Nanobody design against the Victivallis head-tail joining protein

The target is the head-tail joining protein from Victivallis, possibly a single domain of it: MDPAEFELVLRELIADRPTAFSYRGAEYIAIRSRMDSEFLQGDYGYVSGYRFTLRAVLSDFGDETPKAGDLVNVGAETFRILDPVEIDSLGVGVLLHLGGRAN

The starting nanobody, numbered sequentially along the chain: QVQLVETGGGLVQTGGSLRLSCKASGRTSIINSMGWFRQAPGKERDFVAKIWIPLDSTTYADSVKGRFTISRDNASNMVYLLMNNLKPEDTAVYYCAASLNSNRLAIDVSDFDYWGQGTQVTVSS

Modelled complex:
Amino acid sequence: MDPAEFELVLRELIADRPTAFSYRGAEYIAIRSRMDSEFLQGDYGYVSGYRFTLRAVLSDFGDETPKAGDLVNVGAETFRILDPVEIDSLGVGVLLHLGGRAN
Amino acid sequence: QVQLVETGGGLVQTGGSLRLSCKASGRTSIINSMGWFRQAPGKERDFVAKIWIPLDSTTYADSVKGRFTISRDNASNMVYLLMNNLKPEDTAVYYCAASLNSNRLAIDVSDFDYWGQGTQVTVSS
């Protein structure tokens, strides 16, 4: 799929069920997915308070690509971006793995 | 992919009011902001106001705060700019613009992807 076409498809998917979040003083939208702790297990154990993902359009961030260790706010809660920050093979989408304090 | 059409411009006396309208059509689900820019003769396009659609948050240029009101009708894909207490320095071509960028703070011309044809607003002394 051509990157430009993929971007428009991703934007439509986000627009269908948007989650707003803030990052470094700006607000954005993404697709939120809850990730089961079992789904994220290395040795089938729980990983670092990991709760969910945000999938967003990379170009929305300009030169400020989100990095592991950075903080985001979703609603009233603050989460830390965990490794890895994944950019898809077309360079269009970014997947942020979010963890917080213990459940 | 997205077409924008402005209406409502015209000639008005100082202190008067106008309401501009912008209709978006086409692939409108990907639009995250809609707003207005203006261009006076010999000047660059300047930001006027926008709505960030995810939460209907409004942003205004300092020069129009308190005088202009931007609003949106989601059902009709219409955005309006109500301009009150107009001054001669408000004379310009007003452009409707739409942005795919989801960043709420994006207000530069380069952040907007689709533009209308423009409508003239002239404020006489």

All structures and binding outcomes here are computational predictions, and none has been measured.

Step 1. Arg27→Thr + Ile30→Trp + Asn101→Gly + Asn103→Gln. Predicted affinity decreases sharply, and the starting design remains the template. In its CDR1, Arg27 forms a salt bridge with Glu12 on a target helix and rests against Leu8, while Ile30 sits on the target's Arg11 and Glu12. In CDR3, Asn101 and Asn103 touch the target's Asp60 and Tyr28. The variant has no reliable pose, but threonine cannot supply the positive charge, and tryptophan may crowd the helix.

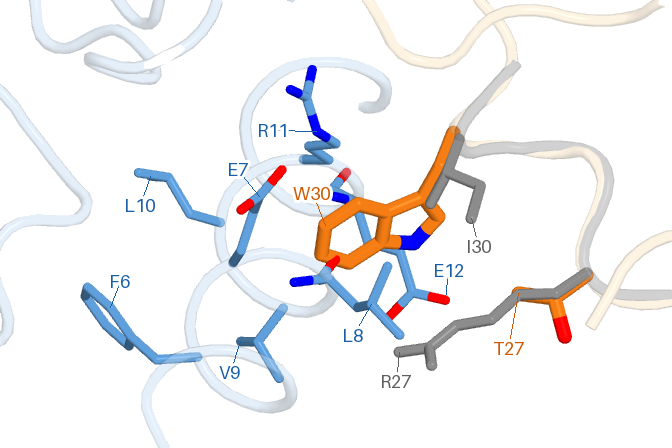
Ile30→Trp and Arg27→Thr laid onto the template's pose near target Leu8, Arg11 and Glu12, with old side chains gray, new ones orange and target residues blue. The close-ups each come from a single predicted structure, whose polar contacts are dashed; a bond that most other predictions lack is treated as absent in the text.

Step 2. Ser29→Arg + Ser57→Thr + Ala106→Leu. Predicted affinity increases greatly, and this becomes the template. Ser29 only grazed the target's Glu12 and Ala15. Arginine lies against Glu12, hydrogen-bonds to its backbone and reaches Asp16 for a salt bridge. The binder's Arg27 also gains packing on Glu12 and a second salt bridge, to Glu5. Positions 57 and 106 make no lasting contact before or after, so added positive charge along an acidic helix is the likeliest explanation.

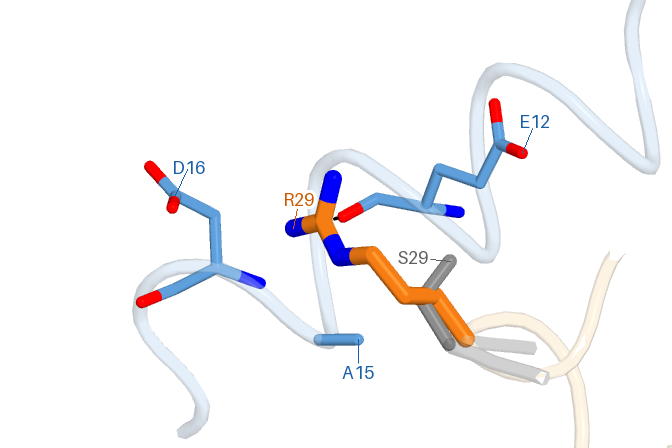
Ser29→Arg beside target Glu12, Ala15 and Asp16.

Step 3. Leu55→Gly + Asn103→Arg + Ile107→Thr. This plainly underperforms the template in silico and is dropped. Arg103 spreads over Ala26 and Tyr28 on a target strand but gives up asparagine's hydrogen bond to Tyr28. Meanwhile, the binder's Arg29 loses its backbone bond to Glu12, and Leu105 leaves Ala26. Leu55 in CDR2 made only glancing contact and Ile107 none that persists, so these small losses may add up without one clear cause.

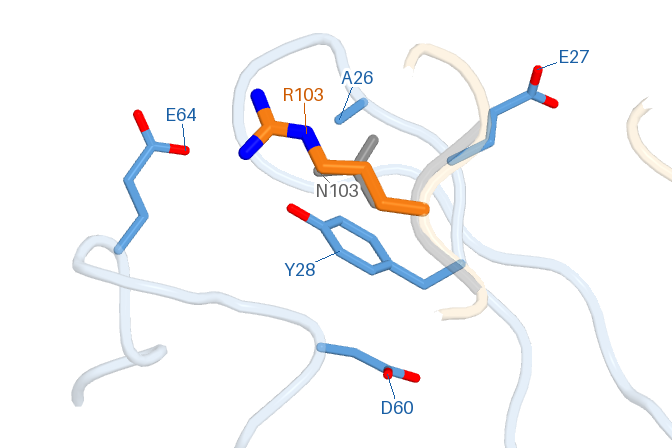
Asn103→Arg near target Ala26, Glu27 and Tyr28.

Step 4. Arg27→His + Leu55→Val + Asn101→His. The result is a large decrease in predicted affinity, with no dependable pose, so the template stays. Histidine is shorter than arginine and mostly neutral, making it an unlikely substitute for Arg27's salt bridges to the target's Glu5 and Glu12. The ring at 101 could also disturb the fit against the target's Asp60.

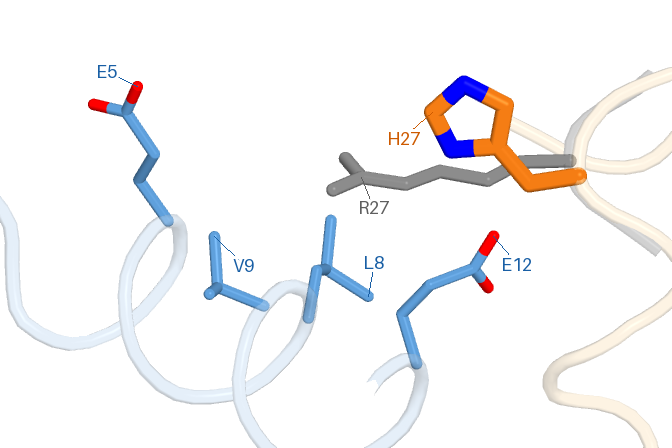
Arg27→His near target Glu5, Leu8 and Glu12.

Step 5. Leu55→Gly + Asn101→Ser + Leu106→Ala. The variant falls far below the template in silico and is discarded. Of the three residues replaced, only Asn101 has a firm contact, with the target's Asp60. The model cannot place the variant with confidence, and the template's contacts do little to explain so large an effect.

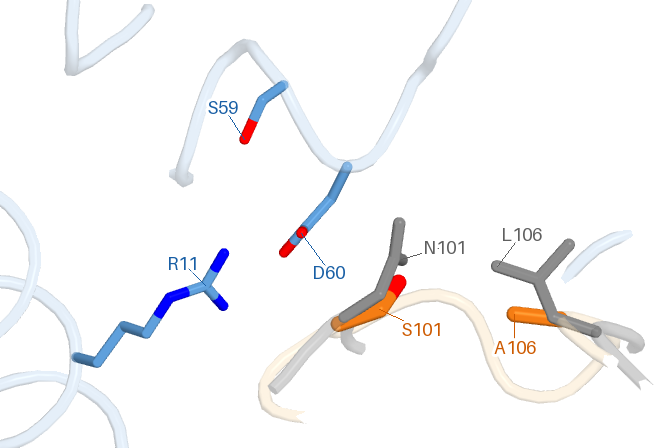
Asn101→Ser and Leu106→Ala with target Arg11, Ser59 and Asp60.

Step 6. Ile30→Phe + Leu100→Trp + Asn103→Ser. Predicted affinity decreases steeply, and the template is kept. Ile30 nestles against the target's Leu8, Arg11 and Glu12, while Leu100 in CDR3 leans on Arg11 and binds it through a backbone hydrogen bond. Two aromatic rings may be too much for this shared patch, and serine may fall short of Asn103's bond to the target's Tyr28. Without a trustworthy pose, both remain guesses.

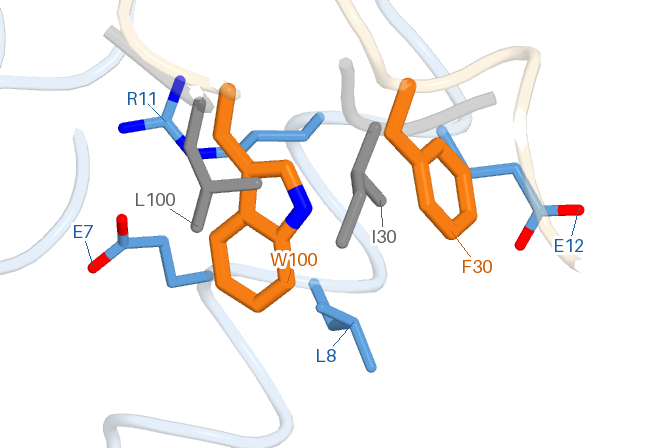
Ile30→Phe and Leu100→Trp near target Leu8, Arg11 and Glu12.

Step 7. Arg27→Lys + Ile30→Val + Leu100→Phe + Arg104→Trp. This set underperforms badly in silico, yields no convincing complex and is rejected. Lysine keeps the charge at 27 but lacks the broad guanidinium group that can help span the target's Glu5 and Glu12. Valine and phenylalanine reshape the packing around the target's Arg11, and tryptophan cannot form Arg104's salt bridge to its Glu27. Any of these could contribute.

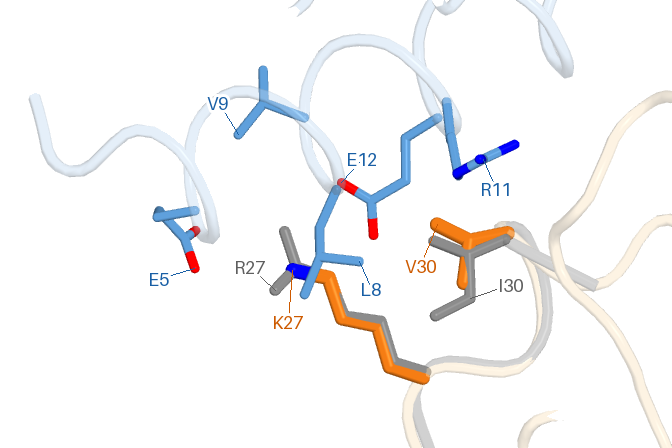
Arg27→Lys and Ile30→Val laid onto the template's pose near target Glu5, Arg11 and Glu12.

Step 8. Arg29→Ser + Asn101→Ser + Leu105→Asn. A large decrease in predicted affinity leaves the template in place. Ser29 merely brushes the helix, losing the salt bridge to the target's Asp16 and the backbone bond to Glu12. Ser101 only skims the target's Arg11 and Asp60. Asn105 adds a hydrogen bond to the backbone of the target's Gly25, and Ser102 now touches its Tyr28, but these gains apparently cannot compensate.

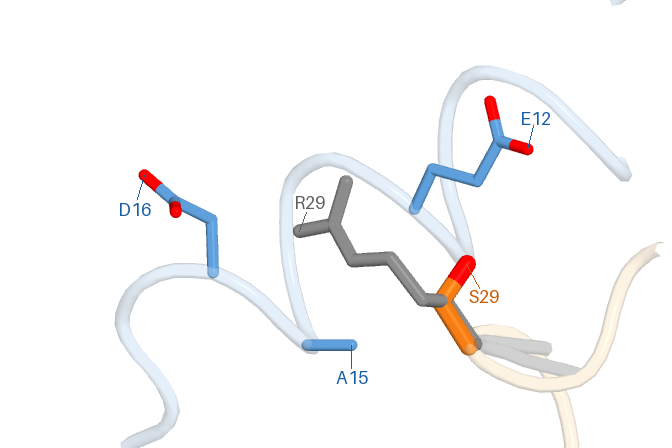
Arg29→Ser beside target Glu12, Ala15 and Asp16.

Step 9. Arg29→Ser + Leu55→Phe + Ser102→Ala. Predicted affinity decreases markedly, so none of these is kept. Ser29 hydrogen-bonds to the target's Glu12 but has no link to Asp16. In CDR3, Ala102 retains packing on the target's Ile29 and a backbone bond to Asp60, yet loses the hydroxyl that bonded to Asp60 and to Ile29's backbone. Phe55 picks up the target's Ala20, probably a poor trade for those polar contacts.

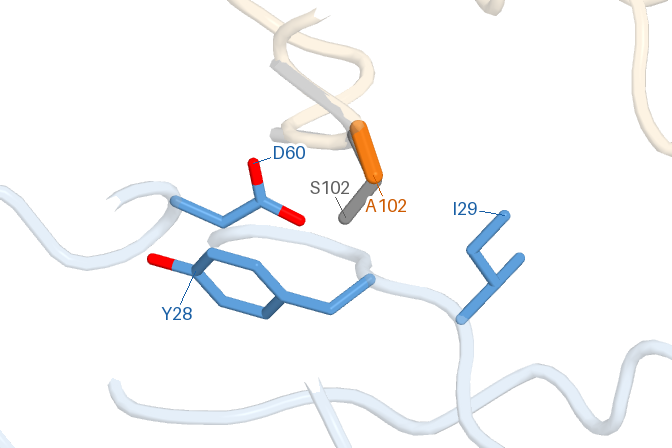
Ser102→Ala near target Tyr28, Ile29 and Asp60.

Step 10. Leu55→Gly + Asn103→Arg + Leu105→Asp + Asp108→Gly. This clearly outperforms the template in silico and replaces it. Arg103 covers the target's Ala26 and Tyr28, Asp105 largely withdraws from Ala26, and neither glycine makes a stable contact. Ser102 now bonds to the target's Ile29 backbone through its own backbone instead of its side chain, while Trp52 in CDR2 leaves the target's Glu27 and Tyr28. The first two changes also appeared in step 3, so the difference lies with their companions. CDR3 may sit better against the strand, though the contacts do not settle why.

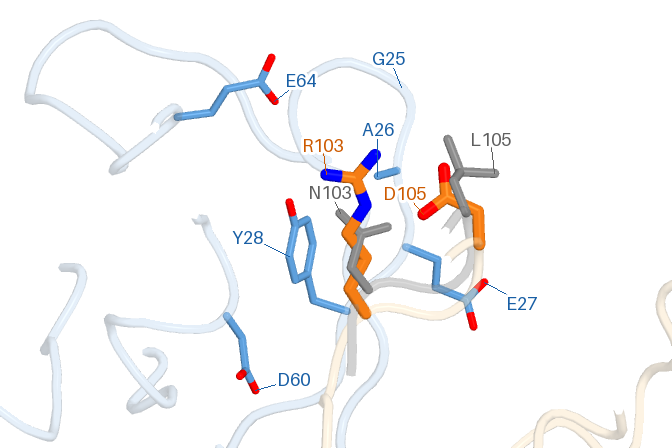
Asn103→Arg and Leu105→Asp near target Ala26, Glu27 and Tyr28.

Step 11. Arg29→Phe + Arg103→Gly + Asp105→Leu. Predicted affinity decreases heavily, and the step 10 template stands. No credible pose emerges. Phenylalanine can reproduce neither Arg29's salt bridge to the target's Asp16 nor its hydrogen bond to the Glu12 backbone, and glycine has no side chain to lay over the target's Ala26 and Tyr28. Helix and strand contacts probably suffer together.

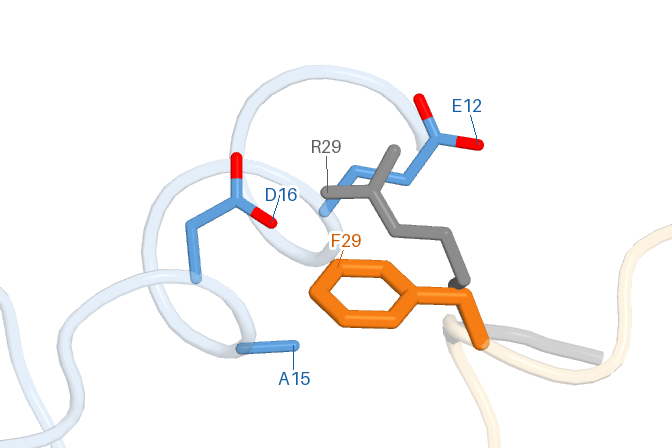
Arg29→Phe laid onto the template's pose beside target Glu12, Ala15 and Asp16.

Step 12. Leu100→Phe + Asn101→Thr + Ser102→Met + Arg103→Lys. In silico this underperforms by a wide margin and is set aside. Phe100 and Thr101 preserve the contacts with the target's Arg11 and Asp60. Met102 keeps its backbone bonds and its hold on the target's Ile29, and extends to Arg11, Ile14 and Val57, but loses the side-chain bond to Asp60. Lys103 touches Tyr28 and no longer Ala26. Extra hydrophobic contact does not appear to repay these losses.

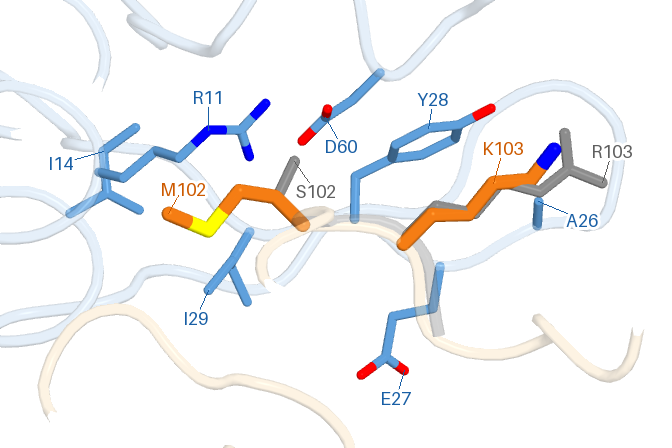
Ser102→Met and Arg103→Lys near target Ile14, Tyr28, Ile29 and Asp60.

Step 13. Ile30→Trp + Trp52→Tyr + Arg103→Leu + Asp105→Tyr. The template stays far ahead in predicted affinity, and the variant has no well-defined pose. As in step 1, tryptophan may be too bulky where Ile30 meets the target's Arg11 and Glu12. The other changes alter Trp52's contact with the target's Ile29 and the residues facing its Ala26 and Tyr28, so the cause cannot be narrowed down.

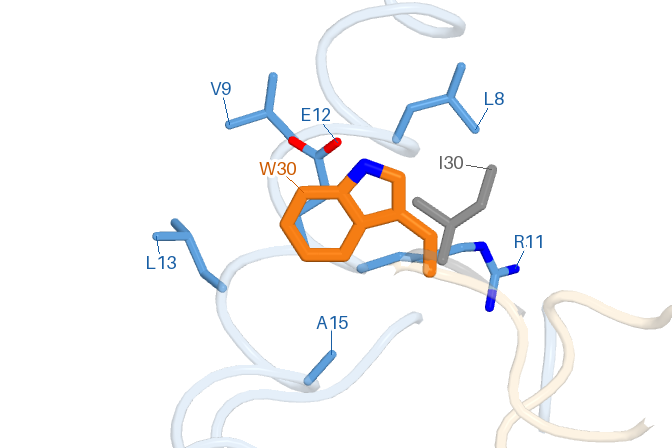
Ile30→Trp laid onto the template's pose near target Leu8, Arg11 and Glu12.

Step 14. Arg27→Gly + Ile30→Met + Leu100→Asn + Arg103→Glu. Predicted affinity decreases drastically, and the variant is not carried forward. Its placement is uncertain, but glycine removes the side chain that paired with the target's Glu5 and Glu12 and covered Leu8. Both residues resting on the target's Arg11 change too, and Glu103 brings negative charge toward a region that already holds the target's Glu27 and Asp60, where repulsion is plausible.

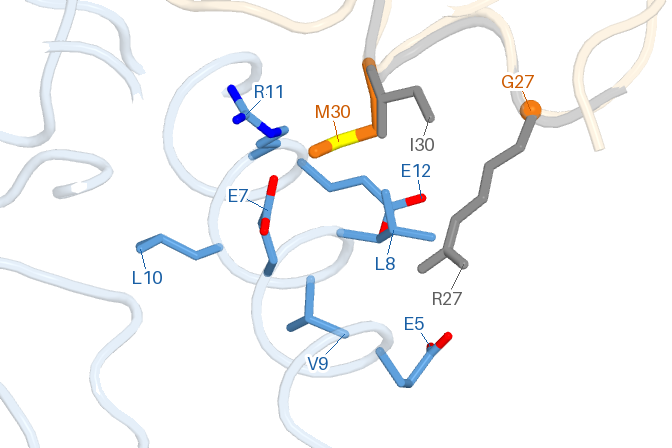
Ile30→Met and Arg27→Gly laid onto the template's pose near target Glu5, Leu8, Arg11 and Glu12.

Step 15. Arg27→Leu + Ile30→Val + Ser102→Pro + Arg103→Ile. This strongly underperforms in silico, without a reliable pose, and the template is unchanged. Leucine might still cover the target's Leu8 but cannot form salt bridges. Proline has neither a hydroxyl nor a backbone NH, so it probably breaks up Ser102's bonds to the target's Ile29 and Asp60. The shorter side chains at 30 and 103 may also lose packing.

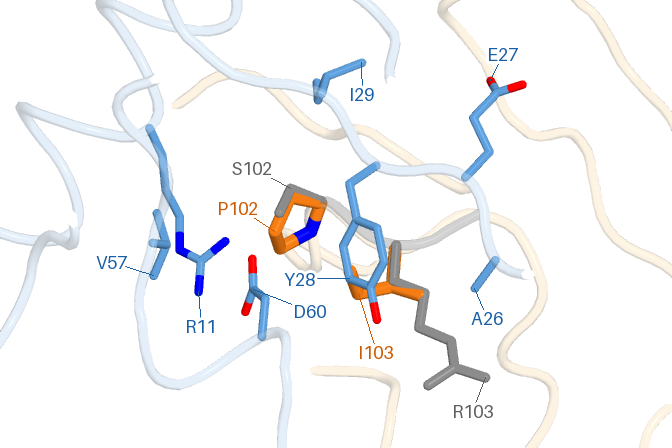
Ser102→Pro and Arg103→Ile laid onto the template's pose near target Tyr28, Ile29 and Asp60.

Step 16. Leu100→Val + Ser102→Ala + Arg103→Ser + Arg104→Gly. Trimming these side chains brings a large decrease in predicted affinity, so the template holds. Val100 still engages the target's Arg11. Ala102 loses the hydroxyl bond to Asp60 and the backbone pairing with the target's Ile29, Ser103 loses Ala26, and Gly104 holds the target's Glu27 by backbone alone. Trp52 and Asp105 gain packing on the strand, evidently too little to compensate.

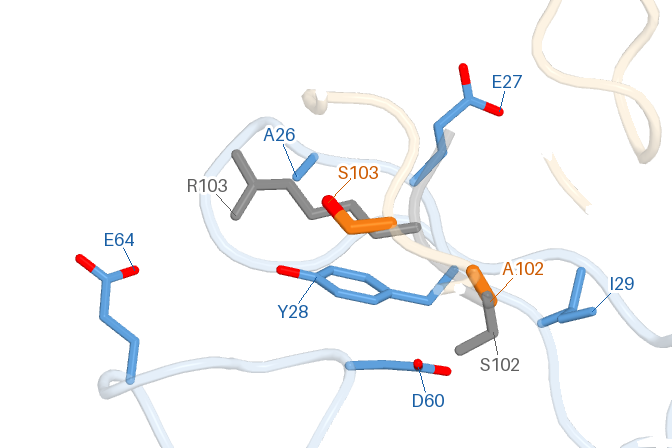
Ser102→Ala and Arg103→Ser near target Ala26, Tyr28, Ile29 and Asp60.

Step 17. Arg29→Phe + Pro54→Ile + Arg103→Ile. The variant underperforms severely in silico and is dropped, with no clear binding geometry. Phenylalanine again removes the charge facing the target's Asp16. Replacing Pro54, which rests on the target's Ile29, may reshape CDR2, and branched isoleucine may not lie across the target's Ala26 and Tyr28 as arginine does.

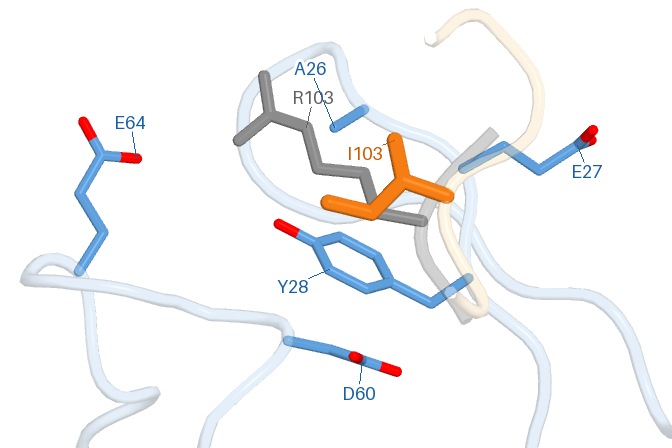
Arg103→Ile near target Ala26, Glu27 and Tyr28.

Step 18. Arg29→Ser + Leu100→Val + Arg103→Ser. Predicted affinity decreases substantially, and the template is retained. Val100 preserves the contacts with the target's Arg11. Ser29 bonds to Glu12 but loses Asp16, and Ser103 keeps Tyr28 but loses Ala26. Although Asp105 gains a hydrogen bond to the backbone of the target's Glu27, losing the reach and charge of two arginines probably matters more.

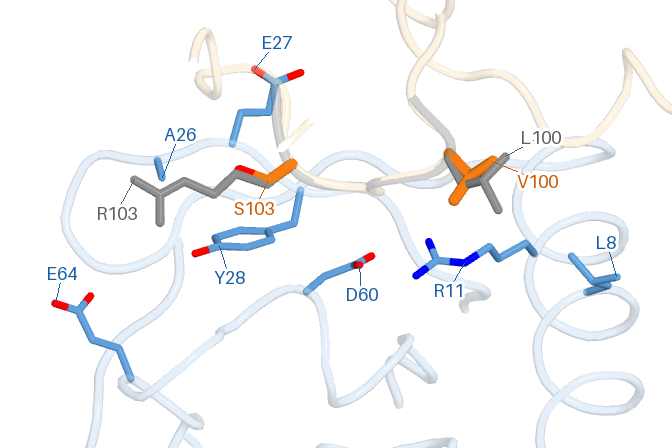
Arg103→Ser and Leu100→Val near target Arg11, Ala26 and Tyr28.

The best design overall comes from step 10 and far outperforms the start in silico, with a confidently predicted interface. It carries Ser29→Arg + Leu55→Gly + Ser57→Thr + Asn103→Arg + Leu105→Asp + Ala106→Leu + Asp108→Gly.

Its sequence is: QVQLVETGGGLVQTGGSLRLSCKASGRTRIINSMGWFRQAPGKERDFVAKIWIPGDTTTYADSVKGRFTISRDNASNMVYLLMNNLKPEDTAVYYCAASLNSRRDLIGVSDFDYWGQGTQVTVSS

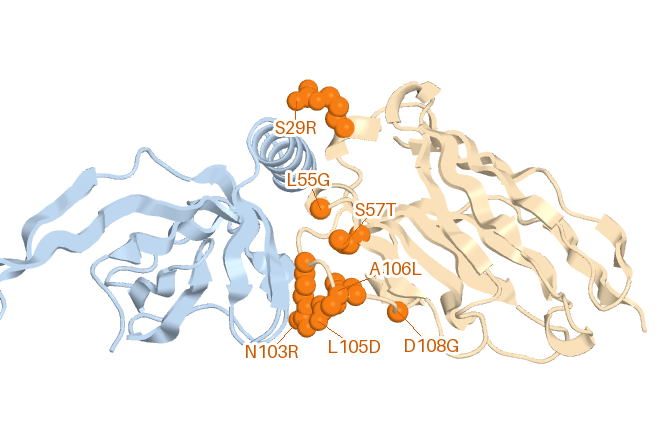
The whole final complex, with the target pale blue, the binder pale orange and side chains that differ from the start as orange spheres.

Every step combines several changes, so what this target wants is inferred from recurring patterns. Along its acidic helix, the predictions favor long, positive side chains from CDR1: Arg27 for the target's Glu5 and Glu12, and Arg29 for its Asp16. They also favor medium-sized aliphatic residues against the target's Arg11, namely Ile30 and Leu100. Every variant that replaces Arg27 or Ile30, even conservatively, lacks a reliable pose.

At the target's strand and nearby Asp60, the predictions favor backbone pairing supported by well-matched side chains. The binder's Ser102 pairs with the target's Ile29 and offers a small hydroxyl to Asp60, which Asn101 also touches. Arg104 pairs with and rests on the target's Glu27, and Trp52 and Pro54 cover its Ile29. Arg103 spans the target's Ala26 and Tyr28, though its benefit seems to depend on the rest of CDR3.

The predictions argue against removing the CDR1 arginines, putting aromatic bulk at 29 or 30, replacing Asn101, giving up the hydroxyl at 102, or stripping back the CDR3 side chains. In these models, added contacts elsewhere do not make up for losing the charged and hydrogen-bonded anchors.